The target is a polymerase nucleotidyl transferase domain-containing protein.

Target sequence: MKSEFVKKTDPLKKAIEIIIRSVDPEKIILFGSRARGDHKKESDYDICIIKKGVSHRRKVAQQIYRFLYGMGAPVDIIVETPEKFEELKDNPFMIYKEISKFGKVVYEK

Starting nanobody, numbered sequentially along the chain: EVQLVESGGGLVQPGGSLRLSCAASGFTFRNAIMGWFRQAPGQEREFVALINGYDGEIDYSDSAKGRFTISRDNAKNTVYLQMNSLKPEDTGVYFCAAIKILLPSRDADDVDYWGQGTQVTVSS

A model of the two together, with the target as the first chain:
Amino acid sequence: MKSEFVKKTDPLKKAIEIIIRSVDPEKIILFGSRARGDHKKESDYDICIIKKGVSHRRKVAQQIYRFLYGMGAPVDIIVETPEKFEELKDNPFMIYKEISKFGKVVYEK
Amino acid sequence: EVQLVESGGGLVQPGGSLRLSCAASGFTFRNAIMGWFRQAPGQEREFVALINGYDGEIDYSDSAKGRFTISRDNAKNTVYLQMNSLKPEDTGVYFCAAIKILLPSRDADDVDYWGQGTQVTVSS
């Protein structure tokens, strides 16, 4: 017997839960087309993770990707410290301005 | 430590009104989605109302719409439920709910923190 209704599990909610357990972040921000509302059903979830004290951002992102990839949702991750995010959020040539301007905070500690 | 403390329940006649309050502590209240669920004897907790912290958007169950009003006071870390035109079917324990992941949901399983509940009894 196949389940006719899988309990509604928002891929974004699942991703947020995994991120919280994995790195205990200060803030999680959804950005890109899904935050602006011009996405398609198959669009990636663009997620910025704000975490204090991260010295190896790529390593942390890689660890998170491994857990998220198994869930089957297309997720792109940026990991940043609060200090660096504040420094870069007003730079018009950086993605952090888009995140700051159009992002939706989906979790804050 | 997160705490949600409800108050304002009681016994009221059909057609009457009650105002529930929920004082919150131990988390960033202004960002959280706050709400109310209720539970009648022998039944599961059911959604009553939610209010977003970010944009203030409100969602009501069909049974609450038009009779109940949810509001929040971020300065007091308190969420309220004004219940008017109460019916015997509204009888139950009312629980304050907090959702920390800022994606609104009517599903009780998505609630992160619950209060202890306050009894509302609507009877002649």
């Amino acid at each position: 017997m196949k389940s006719e209704f899988v309990k509604k599990t928002d891929p974004l909610k699942k991703a947020i839960e995994i991120i919280i357990r994995s790195v205990d972040p200060e803030k999680i921000i959804l950005f890109g087309s899904r935050a602006r509302g011009d996405h398609k059903k198959e669009s990636d979830y663009d997620i910025c993770i704000i975490k204090k004290g991260v010295s190896h951002r790529r390593k942390v992102a890689q660890q998170i990707y491994r857990f998220l990839y198994g869930m089957g949702a297309p997720v792109d991750i940026i990991v940043e410290t609060p200090e660096k995010f504040e420094e870069l959020k007003d730079n018009p040539f950086m993605i952090y301005k888009e995140i700051s301007k159009f992002g939706k905070v989906v979790y804050e500690k | 430590e997160v705490q949600l403390v409800e108050s304002g329940g009681g016994l009221v006649q059909p057609g009457g009104s009650l105002r529930l309050s929920c004082a919150a502590s131990g988390f960033t209240f202004r960002n959280a989605i706050m709400g109310w669920f209720r539970q009648a004897p022998g039944q599961e907790r059911e959604f009553v109302a939610l209010i977003n912290g970010y944009d203030g958007e409100i969602d009501y169950s069909d049974s609450a719409k038009g009779r109940f009003t949810i509001s929040r006071d971020n300065a007091k870390n308190t969420v309220y439920l004004q219940m008017n035109s109460l019916k015997p079917e509204d009888t139950g324990v009312y629980f304050c709910a907090a959702i920390k992941i800022l994606l609104p949901s009517r599903d009780a399983d998505d609630v992160d923190y619950w209060g202890q509940g306050t009894q509302v009894t609507v009877s002649s």

All structures and binding effects described here come from computation, not from measurement.

Variant 1 makes the swaps N31->P/L102->D in the nanobody's CDR1 and CDR3, and is predicted to weaken binding. Neither it nor the starting design can be placed reliably on the target, so contacts cannot explain the result. The start remains the best design so far.

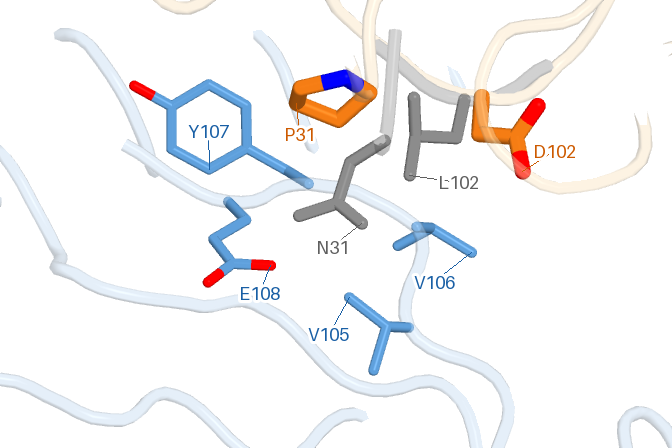
N31->P/L102->D near target V105, V106, Y107 and E108, with old side chains gray, new ones orange and target residues blue. Here and below, any dashes link polar atoms that lie close in one sampled model; the text follows the consensus of the predictions, so the two can differ.

Variant 2 carries L102->F/L103->F in CDR3, and the predicted effect is negative. Both positions stay hydrophobic while gaining bulky rings, but there is still no dependable pose to show why that hurts.

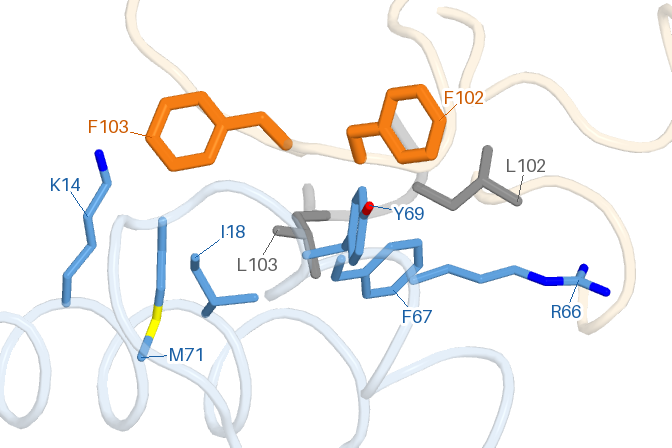
L102->F/L103->F, with the old binder laid onto the new pose, near target K14, I18, R66, F67, Y69 and M71.

Variant 3, I99->L in CDR3, is expected to enhance affinity. The nanobody now settles into a credible pose, although L99 makes no lasting contact with the target. Moving the side chain's branch point may help indirectly, by changing how the loop sits. The swap is carried forward.

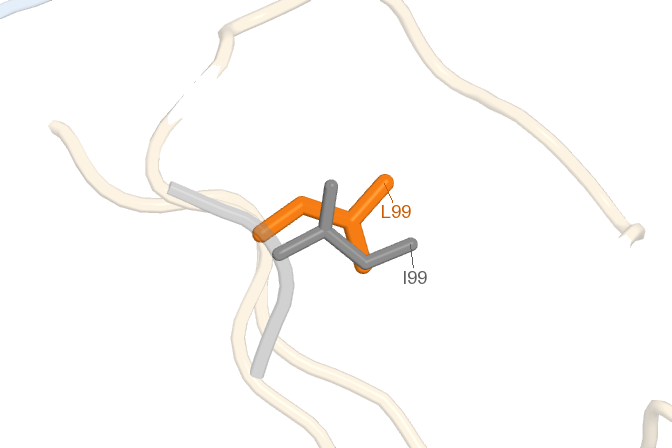
I99->L, with no target residue near enough to draw.

With N31->R in CDR1, variant 4 is predicted to weaken binding greatly. In the best design so far, N31 hydrogen-bonds to target E108. Arginine could in principle pair with that glutamate, yet the pose becomes uncertain, perhaps because the long side chain fits poorly here.

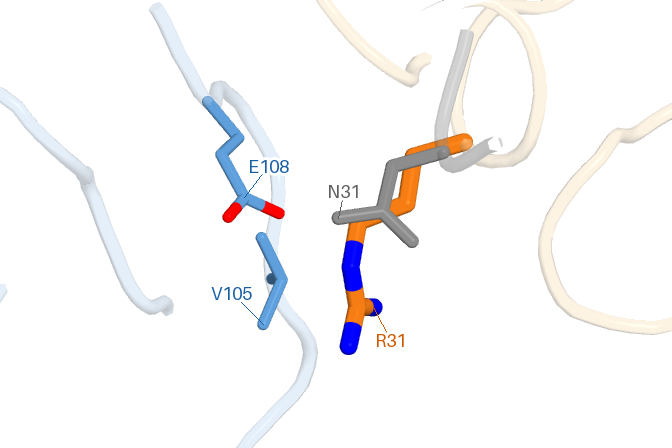
N31->R beside target V105 and E108.

Variant 5 introduces I101->W/L102->V in CDR3, and the modelled interaction gets much weaker. I101 had rested against K13, I16 and I20 on a target helix. L102 had lain along target strand residues V105, V106 and Y107, with a backbone-to-backbone hydrogen bond to V106. No reliable pose survives. Tryptophan may be too large for the helix surface, or valine too short to cover the strand, but the two effects cannot be separated.

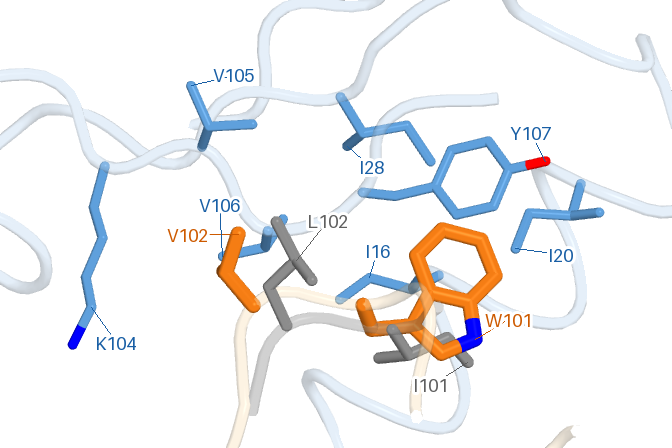
I101->W/L102->V laid onto the earlier pose, with target I16, I20, I28 and K104 through Y107.

Variant 6 has L102->R alone, which leaves predicted binding about the same. R102 keeps the backbone hydrogen bond and the contacts with target V105 and V106, while trading Y107 for a salt bridge to E108. Nearby, binder N31 switches from the E108 side chain to the backbone of target E108 and K109, and binder T28 and Y54 lose their contacts with target K109 and V105, respectively. Arginine's long hydrocarbon stem seems able to stand in for leucine, with gains and losses cancelling. L102 stays.

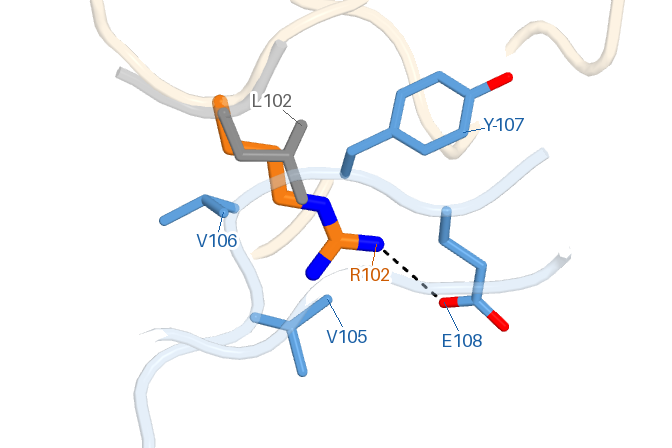
L102->R alongside target V105, V106, Y107 and E108.

Variant 7 combines Y54->I/D110->R, in CDR2 and CDR3, and is expected to reduce affinity sharply. Before the swaps, Y54 touches target V105 and D110 forms a salt bridge with target K13. Afterwards the nanobody has no clear placement. A positive charge facing that lysine is a plausible cause, though the swap at 54 may contribute.

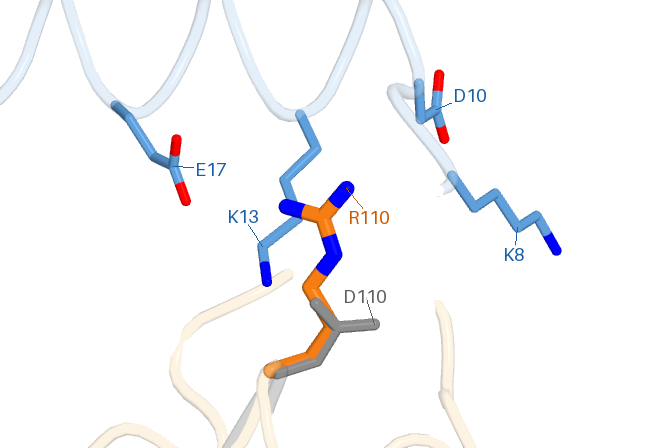
D110->R laid onto the earlier pose, near target K8, D10, K13 and E17.

For variant 8, Y54->W/D110->E, the predicted effect is strongly negative. The ring that met target V105 and the acid that met target K13 both grow larger, and the pose is again unresolved. Preserving aromatic character and charge appears insufficient, so size or reach may matter at one or both positions.

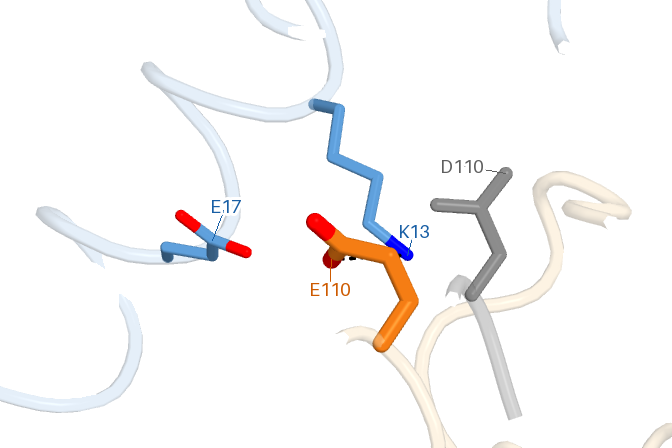
D110->E with target K13 and E17.

Variant 9 makes the swaps N31->S/Y54->T, and the modelled interaction gets much stronger. S31 keeps a hydrogen bond to target E108, T54 gives up the contact with target V105, and binder T28 now leans against E108. The smaller side chains may let CDR1 sit closer to the end of the target strand, though this variant alone cannot assign the credit. Both swaps enter the best design so far.

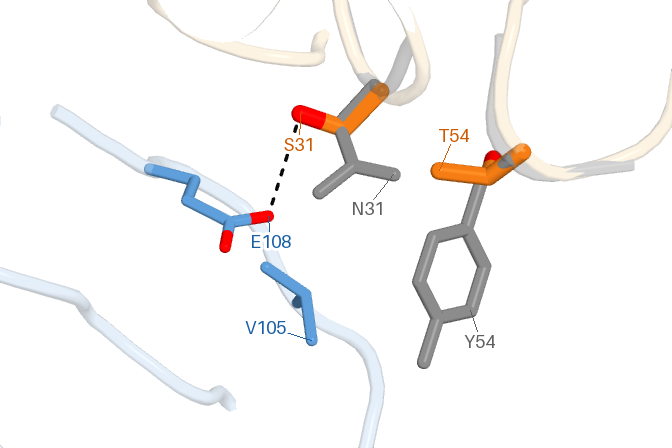
N31->S/Y54->T near target V105 and E108.

Variant 10, T28->R/T54->Y in CDR1 and CDR2, is predicted to weaken binding substantially. Like threonine, R28 contacts target E108 and hydrogen-bonds to the K109 backbone. Y54 reaches target V105 and hydrogen-bonds to E108, which binder S31 also now presses against. In CDR3, however, K100 loses target K109, and D107 loses its salt bridge to target K7. Those losses may outweigh the local gains.

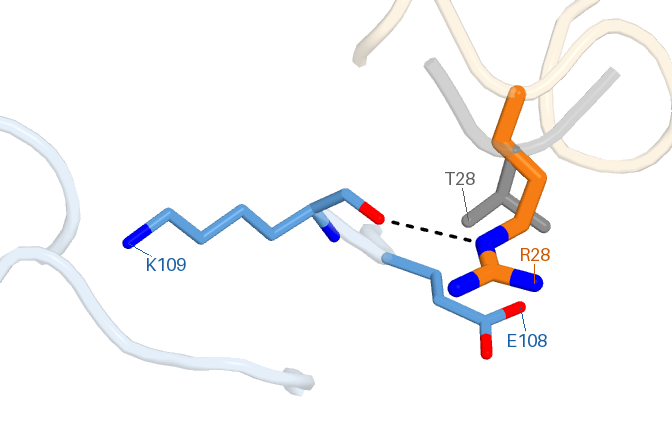
T28->R next to target E108 and K109.

Variant 11 changes CDR1 with T28->R/S31->N, and a large drop in affinity is expected. T28 and S31 had hydrogen-bonded to the target's K109 backbone and to E108, whereas the variant cannot be positioned with confidence. Arginine at 28 is shared with variant 10, which makes it a suspect, but neither swap is isolated.

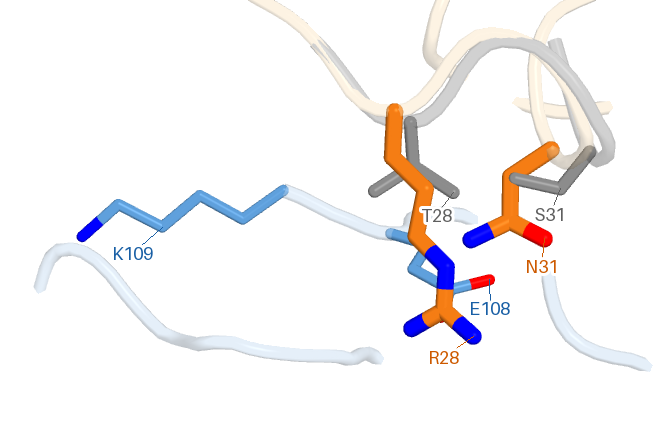
T28->R/S31->N laid onto the earlier pose, beside target E108 and K109.

In variant 12, with I101->N/L102->I, the modelled interaction gets far weaker. The pose that held these residues against the target helix and strand is no longer well defined. Polar asparagine probably suits target I16 and I20 poorly, and isoleucine, which branches next to the backbone, may fit the strand less well than leucine. Either could be responsible.

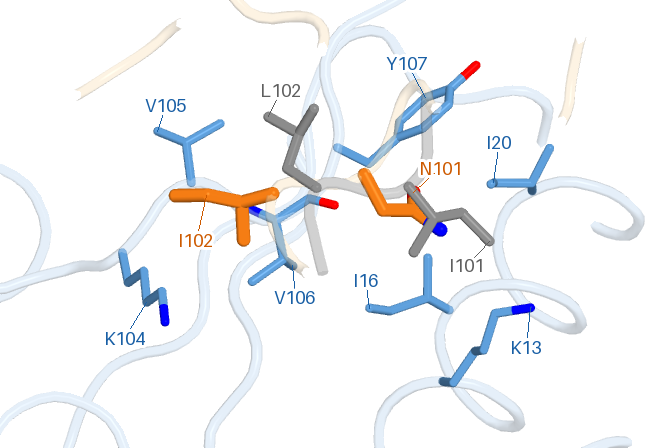
I101->N/L102->I laid onto the earlier pose, with target K13, I16, I20 and K104 through Y107.

Variant 13 carries only T54->Y, and the predicted effect is neutral. Y54 gains contact with target V105 and a hydrogen bond to E108, and binder S31 settles against E108, all without net benefit, so T54 is retained. By comparison, the gain in variant 9 seems to come mainly from S31, and the loss in variant 10 from R28.

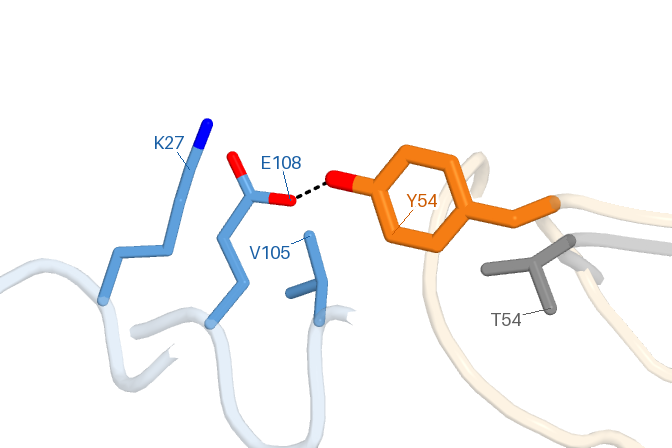
T54->Y among target K27, V105 and E108.

Variant 14 brings I101->L/D107->W into CDR3 and is expected to reduce affinity greatly. No trustworthy pose emerges. Tryptophan cannot replace the salt bridge from D107 to target K7, and leucine changes the shape presented to target K13, I16 and I20. Which matters more is unresolved.

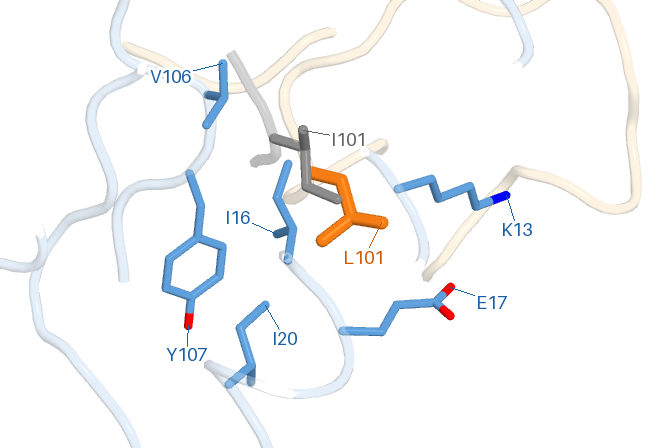
I101->L with target K13, I16, E17, I20, V106 and Y107.

Variant 15, S31->N/P104->L in CDR1 and CDR3, is predicted to strengthen binding. The pose shifts, and N31 lies against target E108 and hydrogen-bonds to the K109 backbone, replacing serine's bond to E108. L104 only grazes target V6, where proline had no persistent contact. Binder T28 loses its hold on target E108 and K109, and binder K100 leaves target Y107. These contacts do not clearly explain the gain, though removing proline may let CDR3 adjust. With both swaps, this becomes the best design so far.

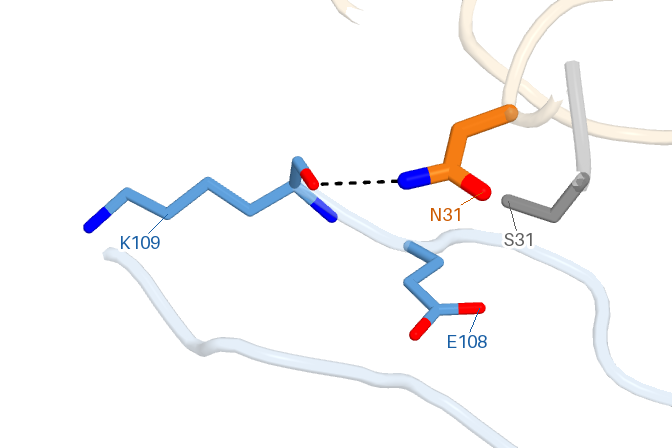
S31->N beside target E108 and K109.

Variant 16 introduces T28->G/L102->G, and its predicted effect is strongly negative. Position 28 just brushes target K109 before and after. G102 retains the backbone hydrogen bond to target V106 but has no side chain to cover V105, V106 and Y107, and neighboring binder L103 also loses V106. Binder N31 rearranges its contacts toward target V105 and a hydrogen bond with E108, while binder T54 bonds to the V105 backbone. Lost strand packing and a looser loop are the likeliest causes, although the swaps are not tested separately.

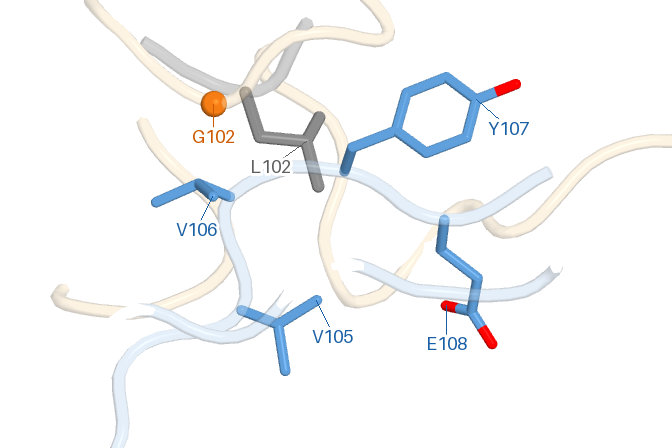
L102->G alongside target V105, V106, Y107 and E108.

With L103->D in CDR3, variant 17 makes the modelled interaction much weaker. L103 had nestled among target V6, L12, K13, I16 and V106, where loop, helix and strand meet. With aspartate, the placement becomes unreliable. Burying a charge in this mostly hydrophobic pocket is probably too costly, even with K13 nearby.

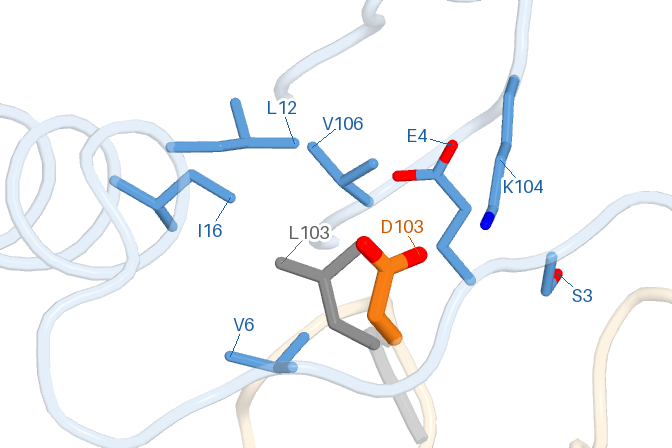
L103->D laid onto the earlier pose, near target residues including V6, L12, I16 and V106.

The best design overall is variant 15, which differs from the start by Y54->T/I99->L/P104->L, position 31 having returned to asparagine. It is predicted to bind far more strongly than the starting nanobody, with moderate confidence in the modelled interface.

Final sequence: EVQLVESGGGLVQPGGSLRLSCAASGFTFRNAIMGWFRQAPGQEREFVALINGTDGEIDYSDSAKGRFTISRDNAKNTVYLQMNSLKPEDTGVYFCAALKILLLSRDADDVDYWGQGTQVTVSS

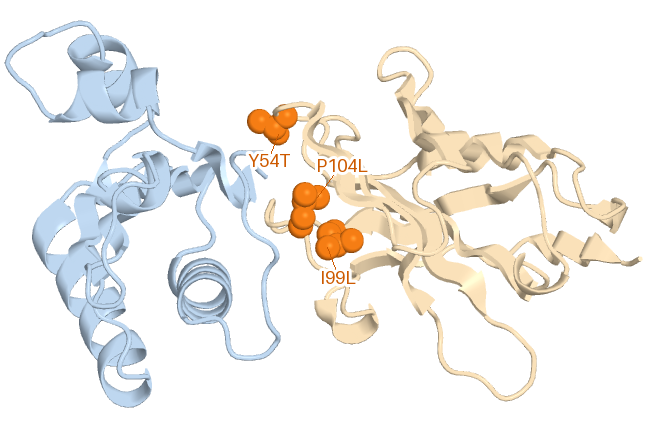
The whole final complex, with the target pale blue, the binder pale orange and side chains that differ from the start as orange spheres.

For this target, the predictions favor a hydrophobic CDR3 stretch spanning helix and strand. Binder I101 covers target K13, I16 and I20, and binder L103 fills the pocket around target V6, L12, I16 and V106. Between them, position 102 pairs its backbone with target V106 and appears to need a side chain long enough to lie along the strand, with leucine and arginine doing about equally well. Acidic residues complement the surrounding lysines: in the final model, binder D109 pairs with target K8 and binder D110 with target K13.

At binder position 31, the predictions favor a small hydrogen-bonding residue facing target E108 and K109, serine or asparagine depending on the rest of the design. Position 54 accepts threonine or tyrosine. Leucine at 99 helps without a steady target contact, and leucine at 104 belongs to a favorable pair of swaps. The predictions argue against arginine at 28 or 31 and aspartate at 103. Paired swaps also suggest, less conclusively, avoiding glycine at 102 and leaving I101, D107 and D110 as they are.